# Binder design on a bacterial transcriptional regulator: a walk through the mutations

The target was a helix-turn-helix transcriptional regulator from Acinetobacter; the sequence used may be a single domain of it. Proteins of this family typically bind DNA to control transcription.

Target sequence: MDIENNDSIGSRLGKERLRFGFTQLELAEKLDLDKQTVYRYENDKRMMKIDDLQKLLGLGFDVIFILSGKNSDSANHLTQRDKDWLALYKQTNVNQREALFTMAQSFASSFPSDIAD

The site combined helical residues (Arg19, Phe20, Glu26, Lys30, Gln54, Lys55, Gly58, Leu59) with loop residues (Gly21, Phe22, Gly60, Phe61, Asp62, Asn71, Ser72, Asp73). It therefore offered exposed aromatic rings, charges of both signs and free backbone groups.

The binder was an antibody Fv. H: marks its heavy chain and L: its light chain, each numbered sequentially from its first residue; residues without a prefix belong to the target.

Starting binder, heavy then light chain: VH: QVQLQESGPGLVKPSETLSLTCTVSGYSSFSGYIWGWIRQPPGKGLEWIGSIDYLGITFYNPSLKTRVTISVDTSKNQFSLKLSSVTAADTAVYYCARLEIPTRYSRKYPSAQFDIWGQGTMVTVSS VL: QSALTQPPSASGSPGQSVTISCTGTSSDVGRYRYVSWYQQHPGKAPKLMIYEDSKRPSGVPDRFSGSKSGNTASLTVSGLQAEDEADYYCSSTAASMRLVFGGGTKLTVL

Predicted structure:
Amino acid sequence: MDIENNDSIGSRLGKERLRFGFTQLELAEKLDLDKQTVYRYENDKRMMKIDDLQKLLGLGFDVIFILSGKNSDSANHLTQRDKDWLALYKQTNVNQREALFTMAQSFASSFPSDIAD
Amino acid sequence: QVQLQESGPGLVKPSETLSLTCTVSGYSSFSGYIWGWIRQPPGKGLEWIGSIDYLGITFYNPSLKTRVTISVDTSKNQFSLKLSSVTAADTAVYYCARLEIPTRYSRKYPSAQFDIWGQGTMVTVSS
Amino acid sequence: QSALTQPPSASGSPGQSVTISCTGTSSDVGRYRYVSWYQQHPGKAPKLMIYEDSKRPSGVPDRFSGSKSGNTASLTVSGLQAEDEADYYCSSTAASMRLVFGGGTKLTVL
């Protein structure tokens, strides 16, 4: 019984589900899945499909946390420069925000080159 | 800037279906946001009806769930409300609004708030 | 579903501070979740004033502040001005992304 060693993609999916206040059945219904499929995802008995991750991202689940275990609460220590970036983001429209988000994801994924300013 | 505009008939007969459309304009995309319907009977408070994302995933107020259908057409930047079997109690100003769910910066419960609203449209149910 | 409870009215004189409360009545509402506040002038749509209990959107004056203790959220309007006369609604995200509004508070500036 390895309760203390439960840091996995499945366990982090379960943590996000509970953070949003979904039962496994409710989340399954939102994803158009059987309850047993969500149970299997959370117990690491089946890998999530990318389509399911897209749905979770759209609902506001922290997919980076689910996949990597990296805790975005580290943003509680935002520098002034971080706040400046957020202010610029808020001055943008929805399409510009999506472009900025895509760019930020690319940088966070450690792409091999930085071409130009 | 993003603008939301409700449209639809202002008068609906009892027992029929109320049908409204919200058109999103101003260089907007549906991805990354959830879209909601809220109503306000004359002289009364706000009531959330339901919400939908761009993939068609819906959330409904349990008190209305059996009568509500919300749909989205991303090709037209529109989402719609249908409320069946209406009565005089459904007379209200109907608002569409954008629900922003903030990012992955906190492990607390999700934060969700309506940051952009339409101007509202009055729908009267009259026998 | 449970409602958020607000006083039906509040009042203050120009320059004073007024606090409007918002209390959850069940475990699904307000106790463990973020609270937002909306201002609504007559005949107009609501406007977001506070989110995540205490944060202000860009363009909202810092005389509007929010706080939360236990299952009660508070909106404080300091330096009260005539334009602050409006209805104020609290809102919270309940479980399963359900949204709940309080009953509203009519703020009168004397």

Every structure and every outcome below was computed; nothing was measured in an assay. Each variant was compared with the incumbent, the best design up to that point, and replaced it only if it ranked better.

## H:Tyr54 to Val, H:Arg104 to His, H:Ser106 to Gly, L:Tyr51 to Val

Binding of this binder to the target, given these four mutations, was predicted to drop, so the starting design remained the incumbent. In it, H:Tyr54 (CDR-H2) grazed Gln54, H:Arg104 (CDR-H3) packed against Asp62, and the backbone of H:Ser106 hydrogen-bonded to Asp73. L:Tyr51, in the framework, had no steady contact. The variant's placement could not be modelled reliably, so its new contacts are unknown. Glycine at H:106 may have cost something by loosening the loop.

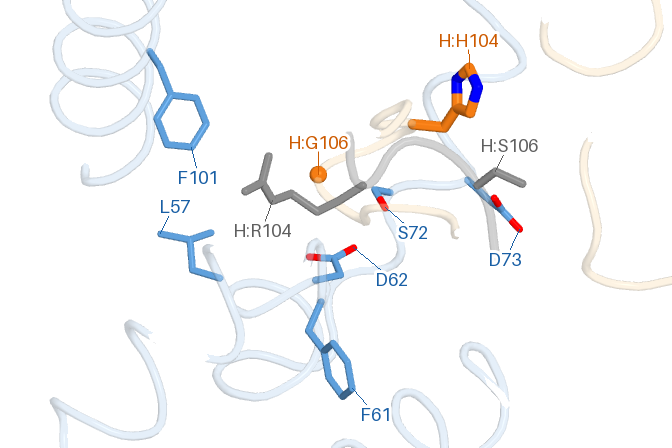
H:Arg104 to His and H:Ser106 to Gly near Asp62, Ser72 and Asp73, with old side chains gray, new ones orange and target residues blue. Only one of the repeated predictions is pictured each time, with dashes for its possible hydrogen bonds; some don't hold up in repeat predictions, and the text doesn't count them.

## H:Tyr27 to Glu, H:Tyr54 to Lys, H:Phe59 to Thr, H:Arg104 to Tyr

Under this set, predicted affinity for the target went down, and the incumbent stood. H:Tyr27 (CDR-H1) had touched nothing steadily, and H:Tyr54 very little. H:Phe59 (CDR-H2) mattered more: its ring packed against Phe22, Lys30 and Leu59. Threonine is smaller and more polar, so lost hydrophobic packing is a plausible cause, though no dependable pose emerged to confirm it.

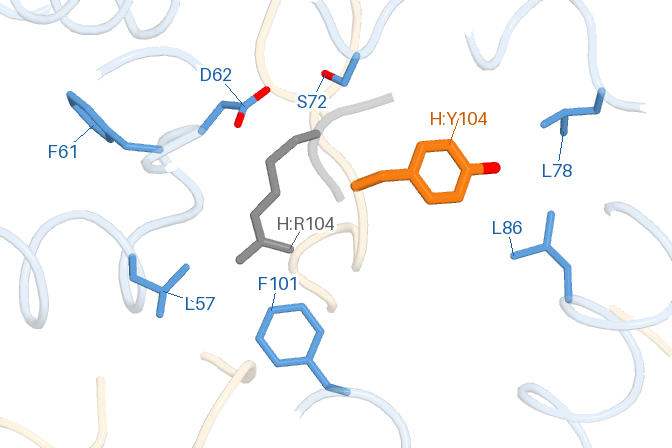
H:Arg104 to Tyr, laid onto the earlier design's pose, near Asp62, Ser72 and Phe101.

## H:Phe59 to Val, H:Tyr105 to Arg

What happened to predicted binding with this pair was that it went down, leaving the incumbent in place. Valine at H:59 stayed hydrophobic but gave up the aromatic ring that had covered Phe22, Lys30 and Leu59, which may have been the cost. In CDR-H3, H:Tyr105 had packed against Ala75. The model gave no trustworthy contacts for its arginine replacement, so the two effects cannot be separated.

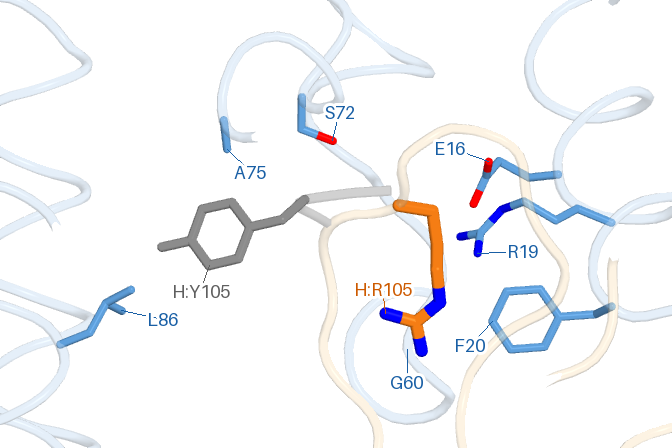
H:Tyr105 to Arg, laid onto the earlier design's pose, near Glu16, Arg19 and Ala75.

## H:Asp53 to Gln, H:Ser106 to Trp, H:Tyr109 to Asp

For binding to the target, this trio was predicted to be detrimental, and the incumbent was kept. H:Asp53 (CDR-H2) had only brushed Gly58 and Leu59, and H:Tyr109 (CDR-H3) only Arg19. H:Ser106 held Asp73 through its backbone. Tryptophan is far bulkier than serine and may not have fitted there, but the variant's pose was too uncertain to show it.

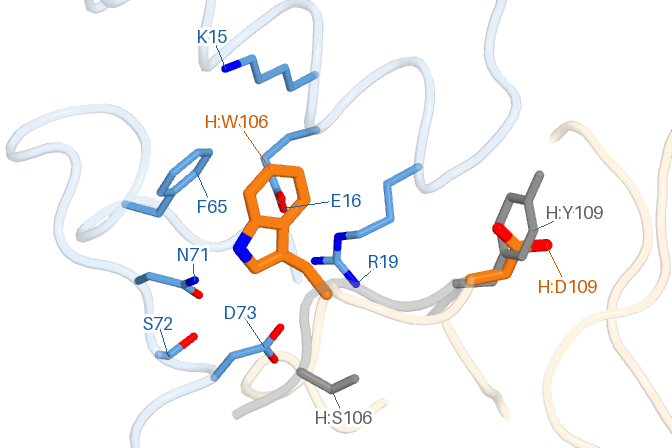
H:Ser106 to Trp and H:Tyr109 to Asp, laid onto the earlier design's pose, near Arg19, Asn71 and Asp73.

## H:Ser28 to Leu, H:Ser31 to Ile, H:Tyr105 to Val

Our calculations indicated that these mutations disfavored complex formation with the target, so the incumbent did not change. The two CDR-H1 serines had no steady target contact to lose. H:Tyr105 did, against Ala75, and valine offers a much smaller surface, a possible reason for the decline. Again the predicted placement was unreliable, and the share of each mutation is unknown.

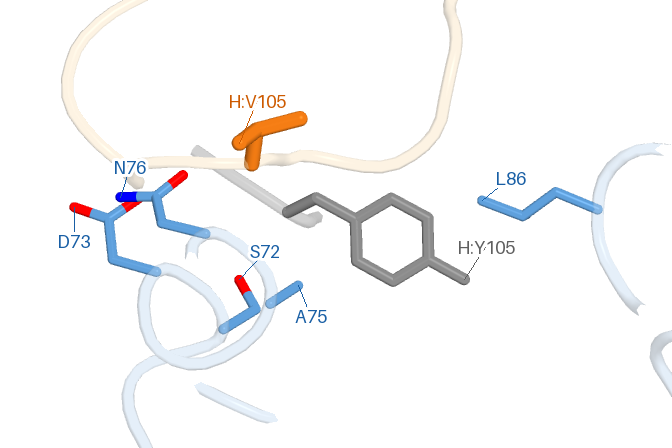
H:Tyr105 to Val, laid onto the earlier design's pose, near Ser72, Asp73 and Ala75.

## H:Ile34 to Leu, H:Tyr105 to Arg, H:Arg107 to Leu, L:Ala95 to Pro

Binding of this binder to the target, given these mutations, was predicted to rise, and the variant became the new incumbent. The old H:Arg107 had formed salt bridges with Glu16 and Asp62 while lying close to the like-charged Arg19; as leucine it only grazed Arg19. The new H:Arg105 took over the salt bridge with Glu16 and packed against Arg19, Asp62, Phe65 and Asn71. The pose shifted, and H:Ser106 gained a hydrogen bond to Asp73.

H:Leu34 (CDR-H1) still brushed Gly58, and L:Pro95 (CDR-L3) still packed on Gly21. Moving the positive charge from H:107 to H:105 may have helped, but the mutations were not tested apart.

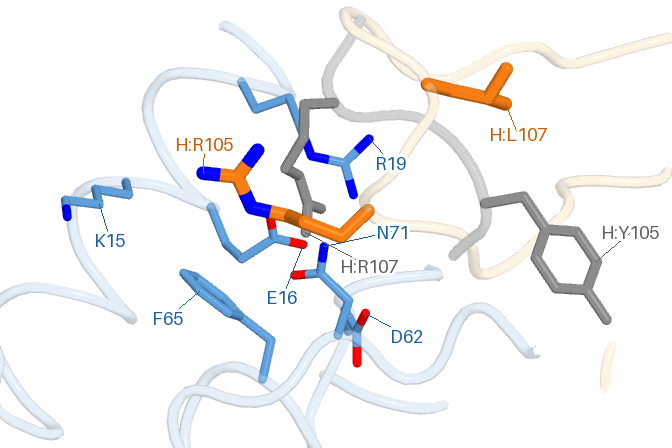
H:Tyr105 to Arg and H:Arg107 to Leu, with the old binder laid onto the new pose, near Glu16, Arg19 and Asp62.

## H:Arg104 to Lys, L:Pro95 to Leu, L:Ser96 to Phe

Under this set, predicted affinity went down by a large margin, and the incumbent was retained. L:Ser96 had been a busy residue in CDR-L3: it shared a backbone hydrogen bond with Phe20, used its side chain to reach the backbone of Gly21, hydrogen-bonded to Glu26 and packed against Phe22. Phenylalanine has no side-chain hydrogen-bonding group, which probably hurt. H:Arg104 had made only light contact with Arg19 and Asp62. No clear pose was predicted for the variant.

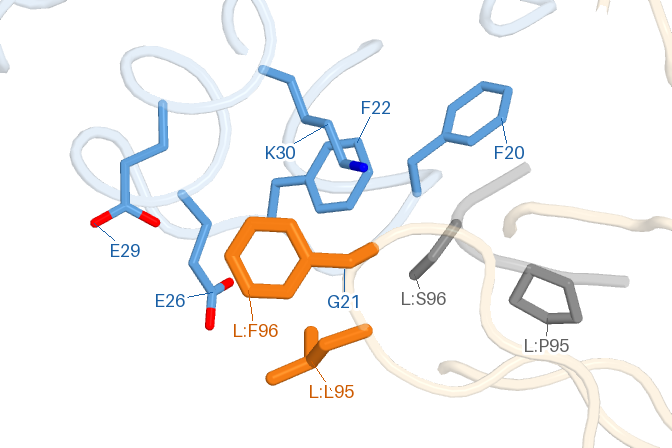
L:Ser96 to Phe and L:Pro95 to Leu near Phe20, Gly21, Phe22 and Glu26.

## H:Thr103 to Arg, L:Arg33 to Asn

What happened to predicted binding with this pair was that it went down sharply, so the incumbent held. H:Thr103 (CDR-H3) had lightly touched Gly60, Asp62 and Ser72, while L:Arg33 (CDR-L1) had skimmed Arg19, Phe20 and Gly21. Arginine's size may have been a poor match for the space threonine had filled, although the model could not place the variant with confidence.

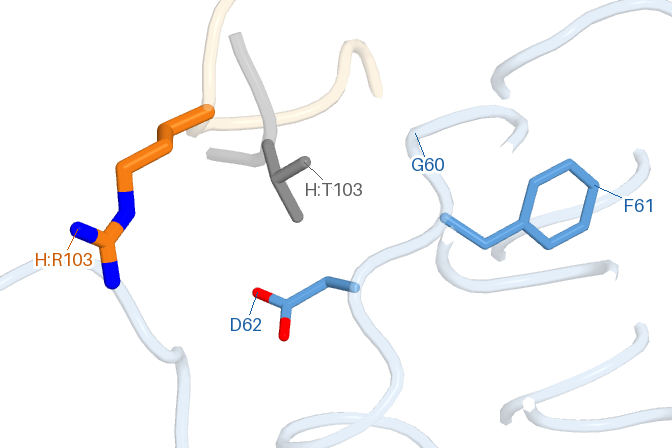
H:Thr103 to Arg, laid onto the earlier design's pose, near Gly60, Phe61 and Asp62.

## H:Thr103 to Asn, H:Tyr109 to Leu, L:Pro95 to Ser, L:Met97 to Glu

For binding to the target, this group was predicted to be strongly detrimental, and the incumbent stayed. L:Met97 (CDR-L3) had packed against Phe20 and Phe22. Glutamate puts a negative charge beside those hydrophobic rings, a likely penalty. L:Pro95 had packed on Gly21, while the two heavy-chain residues had made only light contacts. With no reliable pose, the blame cannot be divided.

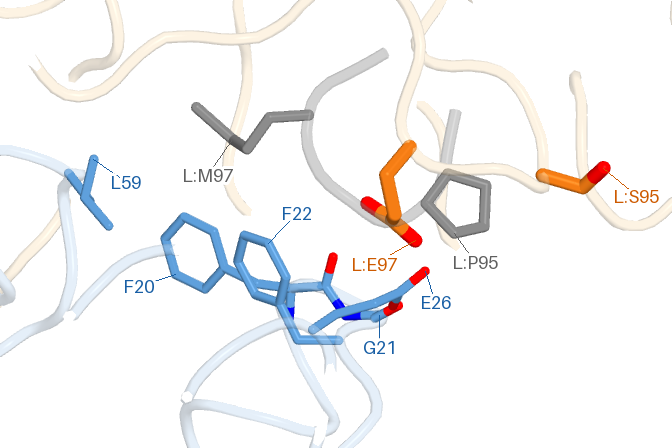
L:Met97 to Glu and L:Pro95 to Ser, laid onto the earlier design's pose, near Phe20, Gly21 and Phe22.

## H:Asp53 to Asn, H:Thr103 to Ser

Our calculations indicated that this pair favored complex formation with the target, and the variant became the incumbent. H:Asp53 had only brushed Gly58 and Leu59, whereas the side chain of H:Asn53 hydrogen-bonded to the backbone of Gly58. That new bond is the clearest candidate for the gain. H:Ser103 kept threonine's light contacts and added one with Phe61.

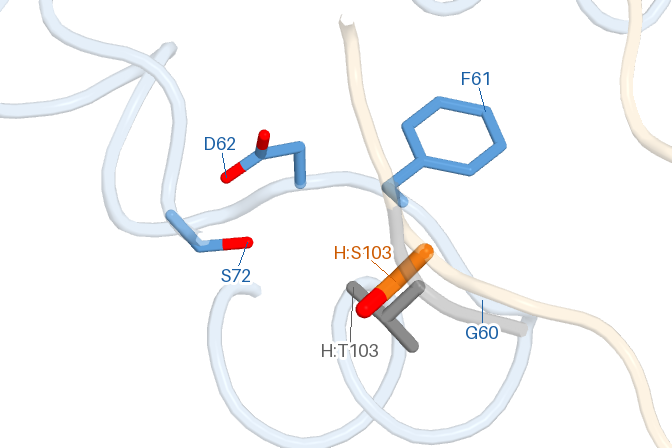
H:Thr103 to Ser near Gly60, Phe61, Asp62 and Ser72.

## H:Asn53 to Gln, H:Arg105 to Lys

Binding of this binder to the target, given these two mutations, was predicted to drop steeply, and the incumbent was unchanged. H:Gln53 packed against Gly58 and Leu59 but lost the hydrogen bond. H:Lys105 kept the positive charge, yet lost every steady contact, including the salt bridge with Glu16. The pose shifted, and the backbone bond from H:Leu107 to Arg19 also vanished. Charge alone evidently did not preserve the modelled contacts.

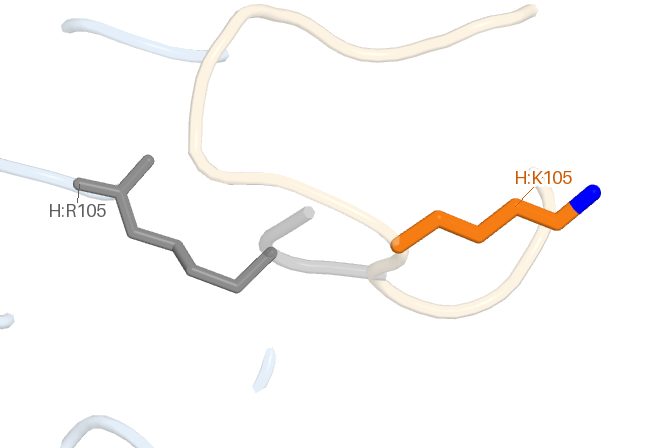
H:Arg105 to Lys, with the old binder laid onto the new pose and no target residue close enough to be drawn.

## H:Arg104 to Leu, H:Arg105 to Gly, H:Ser106 to Tyr, L:Ser96 to Ile

Under this set, predicted affinity fell a long way, and the incumbent was kept. Glycine at H:105 removed the side chain that had bridged to Glu16, a probable loss. The other mutations altered H:Arg104, packed on Asp73; H:Ser106, hydrogen-bonded to Asp73; and L:Ser96, with its polar contacts. The new pose was not dependable, so the damage cannot be apportioned.

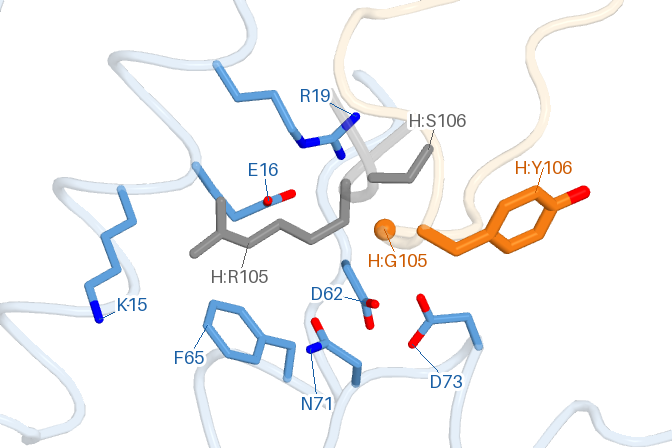
H:Arg105 to Gly and H:Ser106 to Tyr near Glu16, Arg19, Asp62 and Asp73.

## H:Leu55 to Phe, H:Thr58 to Asn, H:Ser103 to Gly, H:Tyr109 to Ser

What happened to predicted binding with these mutations was that it went down, and the incumbent remained. Contacts at the mutated positions barely changed: H:Phe55 still packed on Gln54 and Lys55, and the backbone of H:Asn58 still bonded to Lys30. H:Gly103 merely lost its touch on Ser72. The pose shifted, however. H:Ile101 gained packing on Phe20 and Gly60, while H:Asn53 lost its hydrogen bond to Gly58, which may have outweighed that gain.

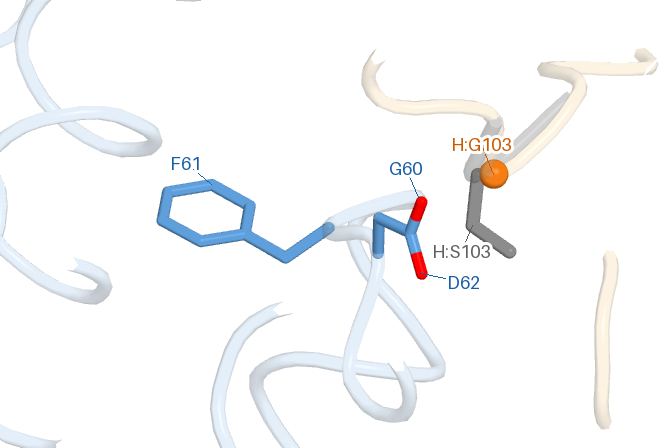
H:Ser103 to Gly, with the old binder laid onto the new pose, near Gly60, Phe61 and Asp62.

## H:Pro110 to Trp, L:Ser96 to Ile

For binding to the target, this pair was predicted to be detrimental, so the incumbent stood. H:Trp110 (CDR-H3) kept its packing on Phe20 and gained a backbone hydrogen bond with Arg19. L:Ile96 still packed on Phe22 and Glu26 but made none of serine's hydrogen bonds, the likelier source of the loss since isoleucine's side chain is nonpolar. L:Met97 did gain contact with Leu59.

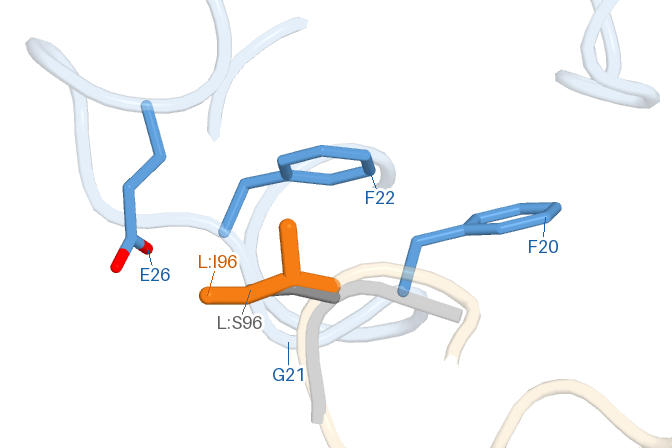
L:Ser96 to Ile, with the old binder laid onto the new pose, near Phe20, Gly21, Phe22 and Glu26.

## H:Arg104 to Ser, L:Pro57 to Ala, L:Thr93 to Met

Our calculations indicated that these mutations favored complex formation with the target, and the variant became the incumbent. H:Ser104 gave up packing on Asp73 for light contacts with Asp62, Ser72 and Asp73. L:Ala57 (CDR-L2), like the proline before it, had no steady contact. L:Met93 (CDR-L3) newly packed on Phe20, where a hydrophobic side chain is a reasonable match. H:Ile101 also reached Phe20, L:Met97 reached Leu59, and L:Ser96 added a backbone bond with Gly21.

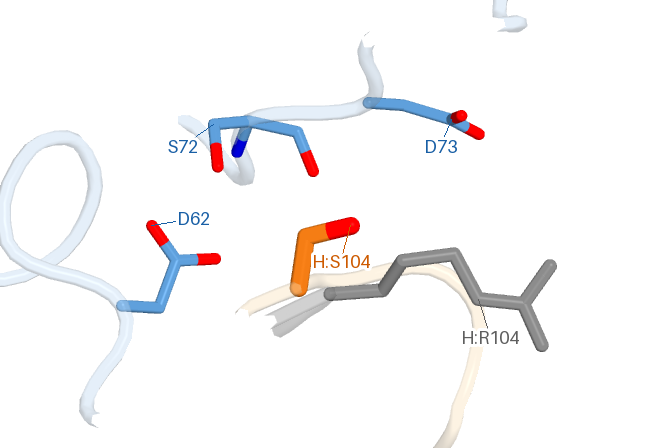
H:Arg104 to Ser, with the old binder laid onto the new pose, near Asp62, Ser72 and Asp73.

## The best design

This last variant was the best overall, and it was predicted to bind far better than the starting design. Its modelled interface carried only moderate confidence.

Best binder, heavy then light chain: VH: QVQLQESGPGLVKPSETLSLTCTVSGYSSFSGYLWGWIRQPPGKGLEWIGSINYLGITFYNPSLKTRVTISVDTSKNQFSLKLSSVTAADTAVYYCARLEIPSSRSLKYPSAQFDIWGQGTMVTVSS VL: QSALTQPPSASGSPGQSVTISCTGTSSDVGRYRYVSWYQQHPGKAPKLMIYEDSKRASGVPDRFSGSKSGNTASLTVSGLQAEDEADYYCSSMAPSMRLVFGGGTKLTVL

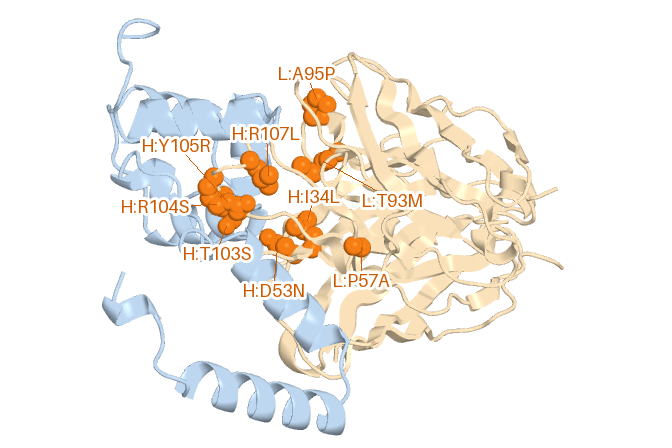
The whole final complex, with the target pale blue, the binder pale orange and the side chains that differ from the start shown as orange spheres.

## What this target wants from a binder

The predictions favor a hydrophobic patch over Phe20, Phe22 and Leu59. L:Met97 and L:Met93 supply it from the light chain, and H:Phe59, H:Ile57 and H:Ile101 from the heavy chain. At H:59, both smaller replacements appeared in weaker variants, so a large aromatic looks preferable. A charge at L:97 looks unwise.

L:96 should stay a small polar residue: all three variants with phenylalanine or isoleucine there ranked worse. At H:53, asparagine was favored for its side-chain bond to the backbone of Gly58; neither aspartate nor glutamine made that bond.

H:103 seems to suit serine, since arginine, asparagine and glycine all came in losing sets. H:105 is subtler. Arginine lost alongside H:Phe59 to Val but won when H:107 became leucine, and lysine or glycine later fared badly. Its salt bridge with Glu16 is not a firm feature of the final model, where only packing on Asn71 stands out.

Most mutations were tested in groups, so these are leanings rather than rules.